# A helical minibinder against a barrier-to-autointegration factor-like protein

Target sequence: MKQNIFKRCIAYNIHKSVNSTSKKYIIFINESMAFKPVTAIPGVGPVYGRRLAEKGFSLAPQVYGKYLQKNEAEFKLWFQEICGASAKTQIDCCRAFHEWSDNFL

Starting binder sequence: DMLVFILIVRGEVAADADDPLMRDFVRRMLAELEERVAREGELSEERLREIMREFVREMKRLREASDRRKRRRRQ

Here is the predicted structure of the unmutated complex.
């Protein structure tokens, strides 16, 4: 059953959660993305968030739109170019968007 | 709210897509959504989720087709 697997994944991440990205990740994939700021995206802190907002990307769904338009390699390149996202942030973001899609779509 | 999410995502794609086929598809889907809301009033969350699933599926298809065209032109 999906809920059993989901609970185990959440518990596993909580046990490993000395990392704010991991906690942020669990929150992100379990909540509606509507009106979420870009800083709600795992790995996007105040610095990356400000850079994204300066380029017109203040809301997480706007970045998700880019994720949908581009293949994974193109999205990661765009994400790095637009805000300087590290390789880890690129990977975490793609995983978060994928898991969010599985949960809500 | 799922409707707001859909509108933001589709608006971003329509404004910024380099591929005319993607842009045209998103414009048609926005028009269809607007027509459904006018006809049916507020759409249920389940209906909106179905609409978004279809949108994501079609975006993936169009993206893959675009990738094939780009590879052919470079060859």
């Amino acid at each position: 059953m999906k809920q059993n697997i989901f609970k185990r994944c959440i518990a596993y991440n909580i046990h490993k959660s000395v990392n704010s990205t991991s906690k942020k990740y669990i929150i992100f994939i379990n909540e509606s993305m509507a009106f979420k700021p870009v800083t709600a995206i795992p790995g996007v802190g105040p610095v990356y968030g400000r850079r994204l907002a300066e380029k017109g990307f203040s809301l997480a769904p706007q970045v998700y739109g880019k994720y949908l338009q581009k293949n994974e390699a193109e999205f990661k390149l765009w994400f790095q170019e637009i805000c300087g996202a590290s390789a880890k942030t690129q990977i975490d973001c793609c995983r978060a968007f994928h898991e969010w899609s599985d949960n809500f779509l | 709210d799922m409707l707001v999410f859909i509108l933001i995502v589709r608006g971003e794609v329509a404004a910024d897509a380099d591929d005319p086929l993607m842009r045209d598809f998103v414009r048609r889907m926005l028009a269809e959504l607007e027509e459904r809301v006018a006809r049916e009033g507020e759409l249920s969350e389940e209906r909106l989720r179905e609409i978004m699933r279809e949108f994501v599926r079609e975006m993936k298809r169009l993206r893959e087709a675009s990738d094939r065209r780009k590879r052919r032109r470079r060859q």

## The site

The target is a barrier-to-autointegration factor-like protein from Bilateria, and the binder is a helical minibinder of 75 residues. Every structure and every statement about binding here comes from computation, with no experimental measurement behind it.

In the starting model, the binder meets the target through helices 1 and 3. On helix 1, V4, F5, I8 and V9 cover a mostly nonpolar patch made of the target's M33, A34, F35, P61, Y64 and W100. Further along, the binder's E12, V13 and D16 face the target's F57, Q62, G65 and K66. Helix 3 runs from the target's C-terminal F104 and L105, past L68 and Q69, to K70, N71 and E74. Each step edits the running best, initially the starting design, and is compared with it.

## Polar contacts at the ends of the site

Step 1 changes R to Y at binder position 63, and computed binding goes down sharply. In the starting design, this helix 3 arginine donates a hydrogen bond to the backbone of the target's L68 and lies against Q69, K70 and N71. The tyrosine variant has no reliable pose, so its contacts are unknown. A likely explanation is that a rigid ring cannot follow the path by which the long, flexible arginine reaches the backbone carbonyl. The edit is dropped.

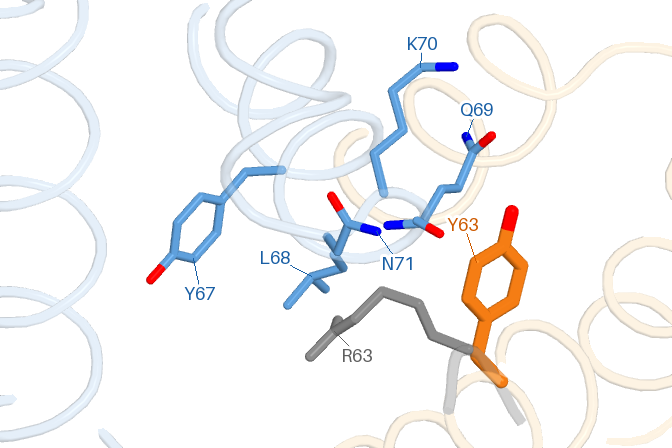
R to Y at position 63, laid onto the earlier design's pose near the target's L68, Q69, K70 and N71, with the old side chain gray, the new one orange and target residues blue. Here and below, any dashes link polar atoms that lie close in one sampled model; only those that persist from model to model count as bonds in the text.

Step 2 combines D to Y at position 1 with R to H at position 49, and the variant is expected to be a weaker binder. The binder's D1, at the N-terminus, only grazes the target's S32 and A34. R49, on helix 3, hydrogen bonds to the backbone of the target's F104 and rests against F104 and L105. The variant cannot be placed with confidence. Histidine may be too short for that site, or tyrosine may be awkward at the terminus, and the pair does not tell these apart. Neither edit is kept.

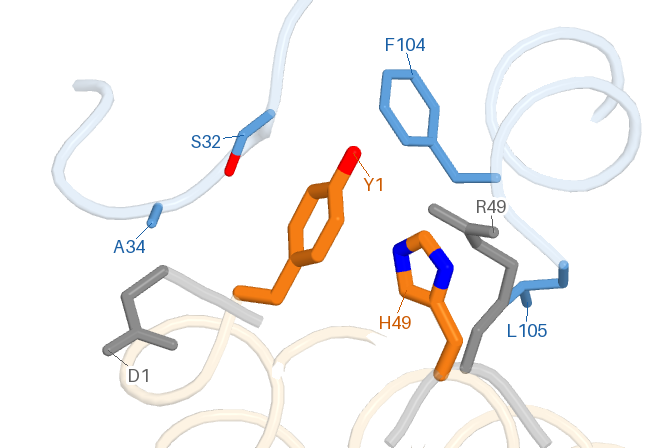
R to H at position 49 and D to Y at position 1, with the target's S32, A34, F104 and L105.

## The faces toward Q62, K66 and L105

Step 3 changes D to I at position 16 and M to S at position 52, and the design ranks far lower. The binder's D16, on helix 1, forms a salt bridge with the target's K66, while M52, on helix 3, sits against the target's L105. Isoleucine has no charge to offer the lysine, and serine is small and polar beside a leucine. The model finds no convincing pose, and either change could be responsible. The starting design remains the running best.

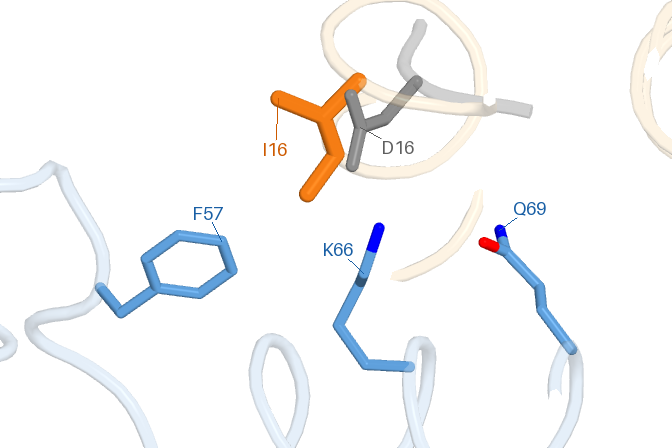
D to I at position 16, with the target's F57, K66 and Q69.

Step 4 edits the same positions, D to M at 16 and M to K at 52, and is predicted to bind far more weakly. Methionine is more flexible than isoleucine but equally unable to form a salt bridge with the target's K66. Lysine roughly preserves the length of the binder's M52, yet brings a charge to the contact with the target's L105. The pose is again uncertain, the effects cannot be separated, and both edits are discarded.

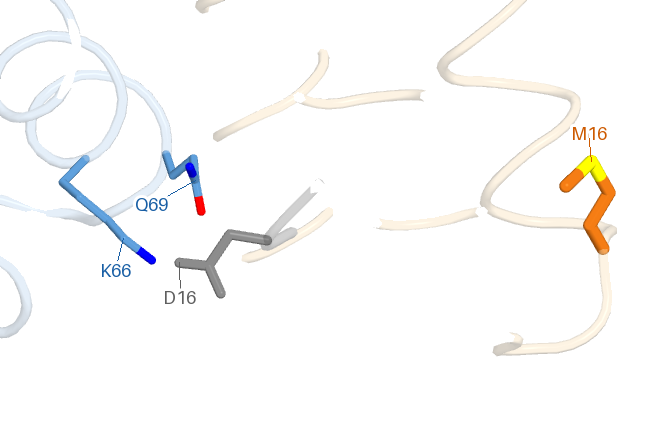
D to M at position 16, laid onto the earlier design's pose beside the target's K66 and Q69.

Step 5 pairs E to I at position 12 with V to M at position 56, and computed binding falls steeply. The binder's E12, on helix 1, lies against the target's F57 and Q62, and V56, on helix 3, touches the target's L68. No dependable pose emerges for the variant. Isoleucine cannot hydrogen bond with the neighboring glutamine, and methionine may crowd a space that valine already fills, but neither idea is tested separately. The running best is unchanged.

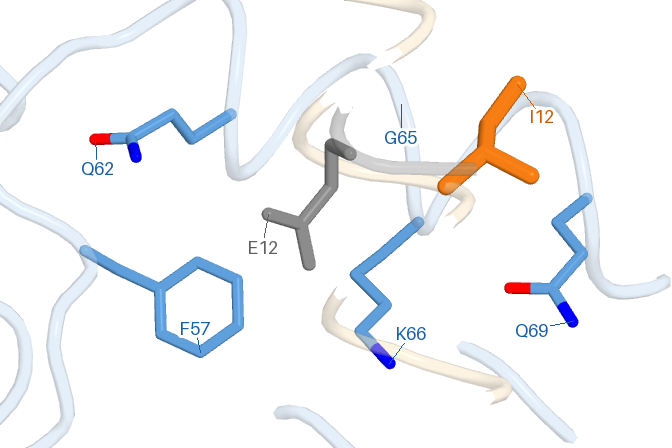
E to I at position 12, with the target's F57, Q62, G65, K66 and Q69.

Step 6 changes only M to Q at position 52, and the result ranks far lower. Glutamine is close to methionine in size, but it puts an amide where a nonpolar side chain met the target's L105, and the binder no longer has a well-defined pose. Serine, lysine and glutamine at this position all appear in much poorer designs, which suggests that the contact needs hydrophobic character. It also means that steps 3 and 4 say little about position 16, since their edits at 52 could account for the losses. M52 stays.

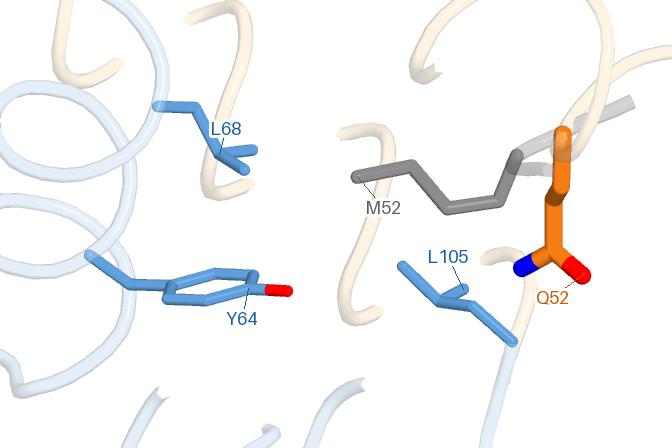
M to Q at position 52, with the target's Y64, L68 and L105.

Step 7 changes E to Q at position 12, and the design is predicted to bind much more tightly. The glutamine lies against the target's F57 and Q62, as the glutamate did, and adds a hydrogen bond to Q62. Elsewhere, the binder's M2 now reaches the target's L105 and D16 hydrogen bonds to Q69, while F5 loses touch with A34.

The two side chains have nearly the same shape, so the gain probably comes from chemistry. An amide can both donate and accept hydrogen bonds, and it is easier to bury beside an aromatic ring than a carboxylate. Isoleucine in step 5 also removed the charge but offered no hydrogen bond, although its partner edit clouds that comparison. The Q12 design becomes the running best.

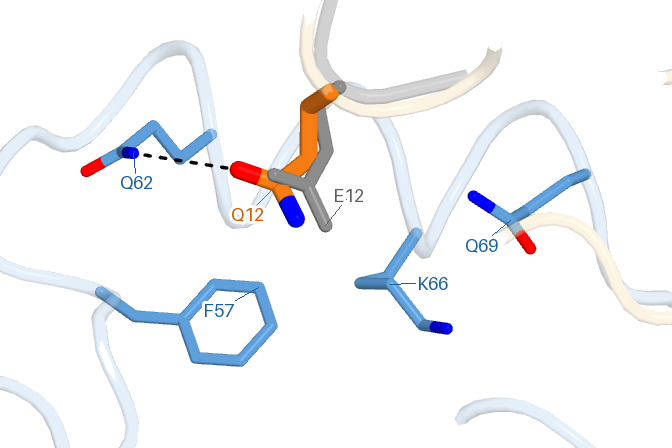
E to Q at position 12, with the target's F57, Q62, K66 and Q69.

## Helix 2 and the contact with L68 and Q69

Step 8 changes R to A at position 27, and computed binding goes down by a large margin. This position on the binder's helix 2 has no lasting contact with the target as either residue. The only difference at the interface is that the binder's V13 now touches the target's Q69, so the contacts do not explain the loss. An effect on the binder's own fold or overall charge is possible but unproven. R27 is retained.

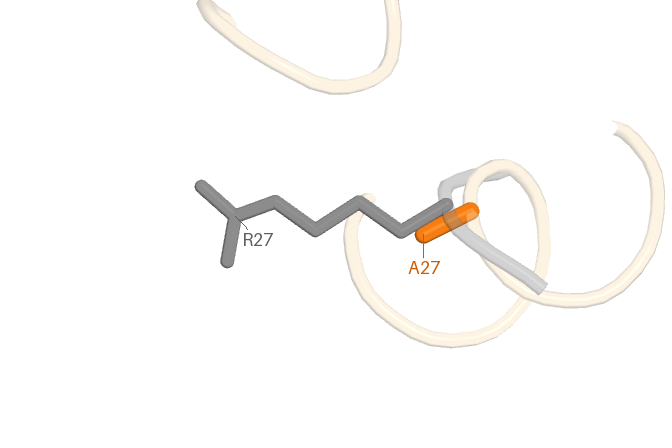
R to A at position 27, with no target residue close enough to be drawn.

Step 9, M to S at position 59, is expected to give a much weaker binder. In the running best, this helix 3 methionine spans the target's L68 and Q69. The serine variant yields no trustworthy pose. Serine is probably too short and polar to cover the leucine and the nonpolar stem of the glutamine, leaving a gap in the middle of the helix 3 contact. The edit is set aside.

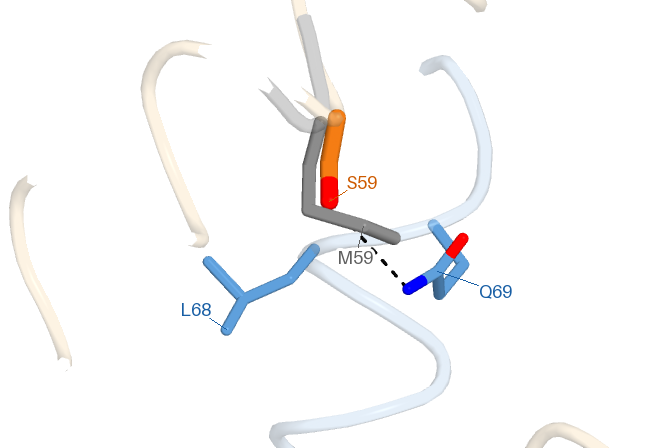
M to S at position 59, with the target's L68 and Q69.

Step 10 changes E to A at position 35, and the design ranks about level with the running best. Neither side chain at this helix 2 position makes a steady contact with the target. The binder's F5 regains its contact with the target's A34, to no evident benefit. The glutamate appears dispensable, but the edit is not carried forward.

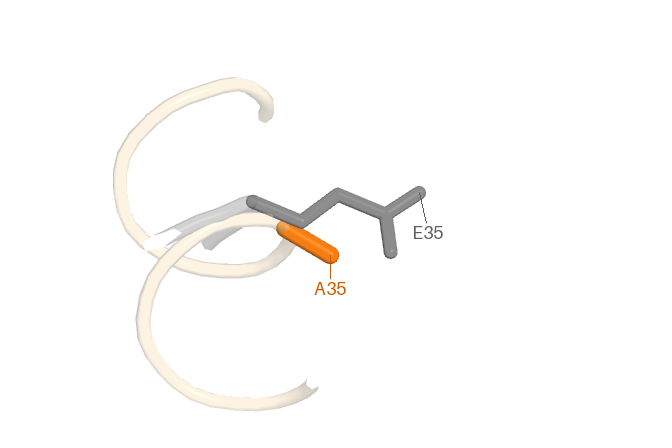
E to A at position 35, with no target residue near enough to be shown.

## Positions 10 and 12 and the contact with F104

Step 11 combines R to M at position 10 with R to K at position 49, and computed binding goes up. Position 10, on the binder's helix 1, has no steady target contact before or after. At position 49, the arginine's hydrogen bond to the backbone of the target's F104 gives way to a lysine that merely brushes that residue. The binder's V13 gains a contact with the target's Q69, and a salt bridge between the binder's D18 and the target's K70 disappears.

These contacts do not account for the improvement, and neither edit can be credited alone. They do suggest that the hydrogen bond to F104 is not essential. Both edits join Q12 in the new running best.

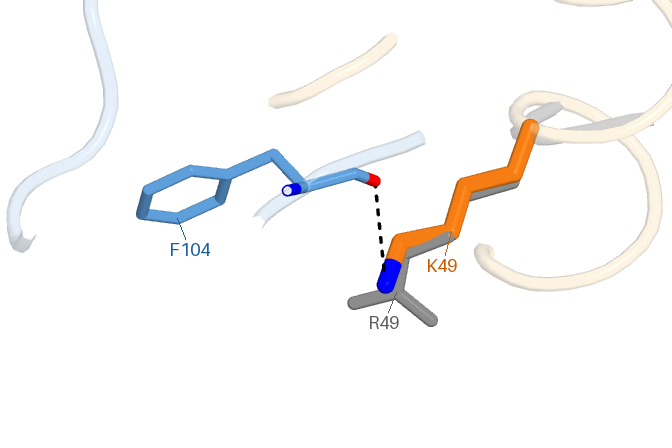
R to K at position 49, with the target's F104.

Step 12 changes M to R at position 10 and Q to E at position 12, and the variant is predicted to bind far more weakly. Both edits restore starting residues, leaving K49 as the only difference from the starting design. The binder's Q12 had been lying against the target's F57 and hydrogen bonding to Q62, and the reverted design has no secure pose. Given step 7, the returning glutamate is the likelier cause, though position 10 may contribute. M10 and Q12 remain in place.

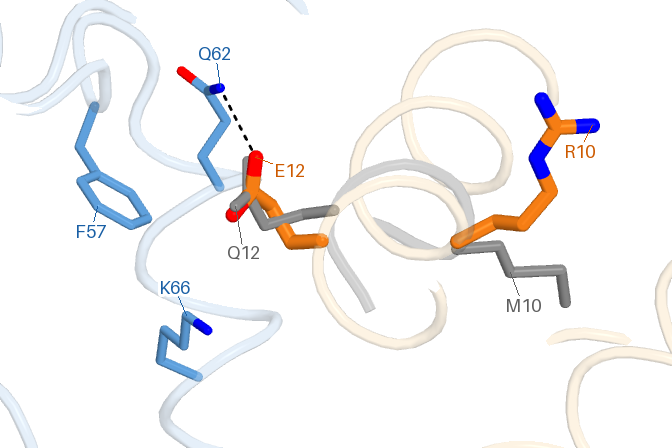
Q to E at position 12 and M to R at position 10, with the target's F57, Q62 and K66.

## The rim around L68 and Q69 and the binder's outer surface

Step 13 changes F to L at position 55, and computed binding stays about the same. The helix 3 phenylalanine touches the target's L68, whereas the smaller leucine makes no steady target contact. The binder also loses the contact of V9 with the target's Y64, the hydrogen bond of D67 to N71 and the salt bridge of K70 with E74, while F5 picks up A34. The binder's V56 and M59 may cover the target's L68 well enough without the ring, and the polar contacts at the far end of helix 3 seem to matter little. The running best keeps F55.

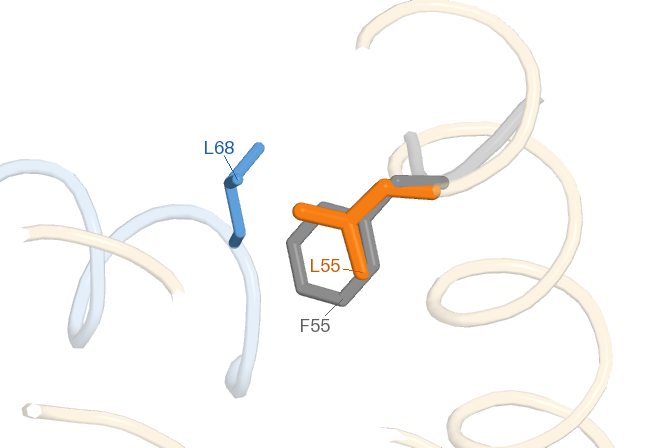
F to L at position 55, with the target's L68.

Step 14, A to L at position 15, leaves the ranking essentially unchanged. Although this helix 1 position lies next to the binder's D16, neither alanine nor leucine engages the target from it. The extra nonpolar bulk apparently has nothing on the target to cover, and the edit is not adopted.

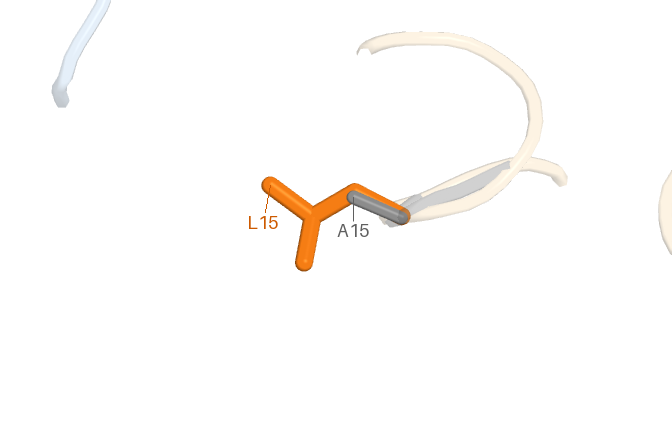
A to L at position 15, with no target residue within drawing distance.

Step 15 changes D to E at position 24, and the variant is expected to bind about as well as the running best. The edit lengthens a helix 2 side chain while preserving its charge, and neither form holds a contact with the target. A new contact between the binder's A17 and the target's Q69 brings no clear gain. D24 stays.

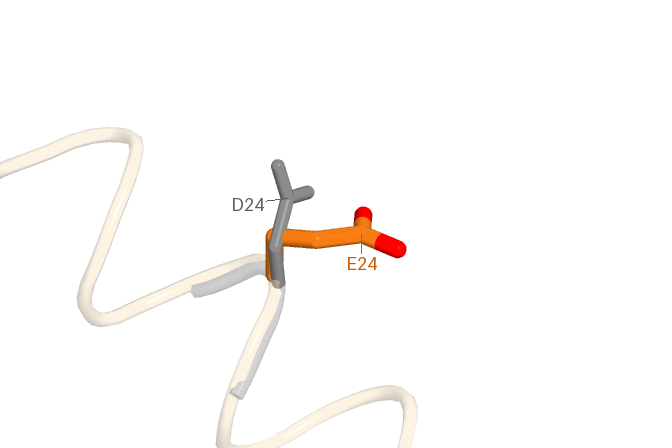
D to E at position 24, with no target residue close enough to appear.

Step 16 pairs G to E at position 11 with M to Q at position 22, and predicted binding holds roughly steady. Position 11, on helix 1, has no steady target contact in either form. On helix 2, the binder's M22 rests against the target's Q69, and the glutamine instead hydrogen bonds to that residue's backbone. The binder's F5, I8 and A17 gain contacts with the target's A34, L59 and Q69, respectively, while M59 loses L68. The gains and losses may offset each other, and neither edit is carried forward.

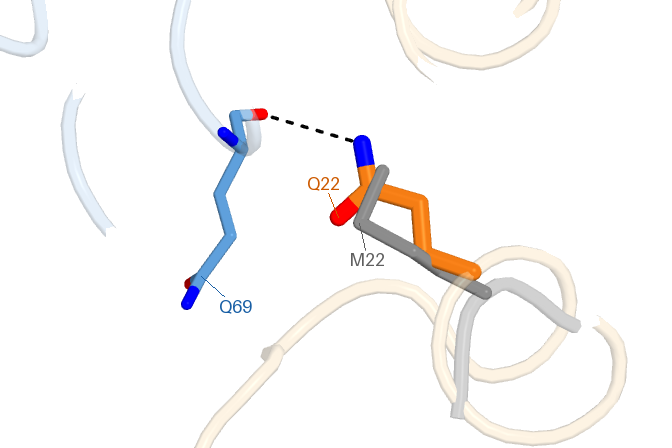
M to Q at position 22, with the target's Q69.

## The best design and what the target favors

The best design overall is the one from step 11. It carries R to M at position 10, E to Q at position 12 and R to K at position 49. It ranks far higher than the starting design, and its interface is predicted with confidence.

Final binder sequence: DMLVFILIVMGQVAADADDPLMRDFVRRMLAELEERVAREGELSEERLKEIMREFVREMKRLREASDRRKRRRRQ

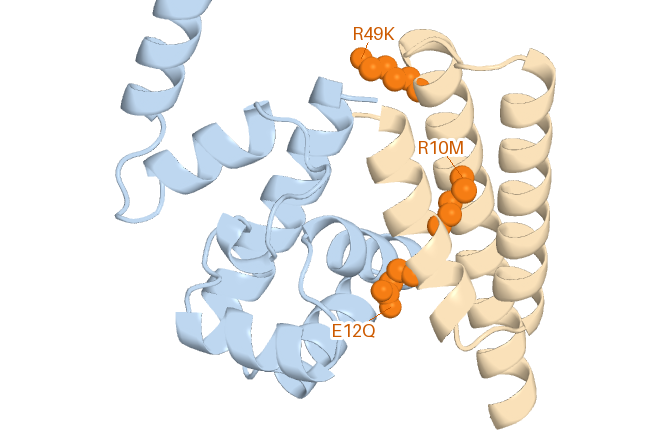
The whole final complex, with the target pale blue, the binder pale orange and the side chains that differ from the start shown as orange spheres.

The predictions favor a neutral amide at binder position 12, where glutamine can lie against the target's F57 and hydrogen bond to Q62. They also favor long nonpolar side chains on helix 3, with M52 against the target's L105 and M59 across L68 and Q69. At position 63, arginine, which reaches the backbone of the target's L68, is much preferred to tyrosine.

The binder's V4, F5, I8 and V9 cover the target's nonpolar patch around F35, P61, Y64 and W100 in the final model, and R53 hydrogen bonds to the backbone of L105, but none of these binder positions is edited. D16, paired with the target's K66, and V56, against L68, are sensible to keep, though neither is tested alone. M10 and K49 are favored as a pair.

The predictions argue against glutamate at position 12, polar residues at 52, serine at 59 and, for reasons the contacts do not reveal, alanine at 27. The edits tried at positions 11, 15, 22, 24, 35 and 55 are tolerated but bring no computed gain, even where they add contacts.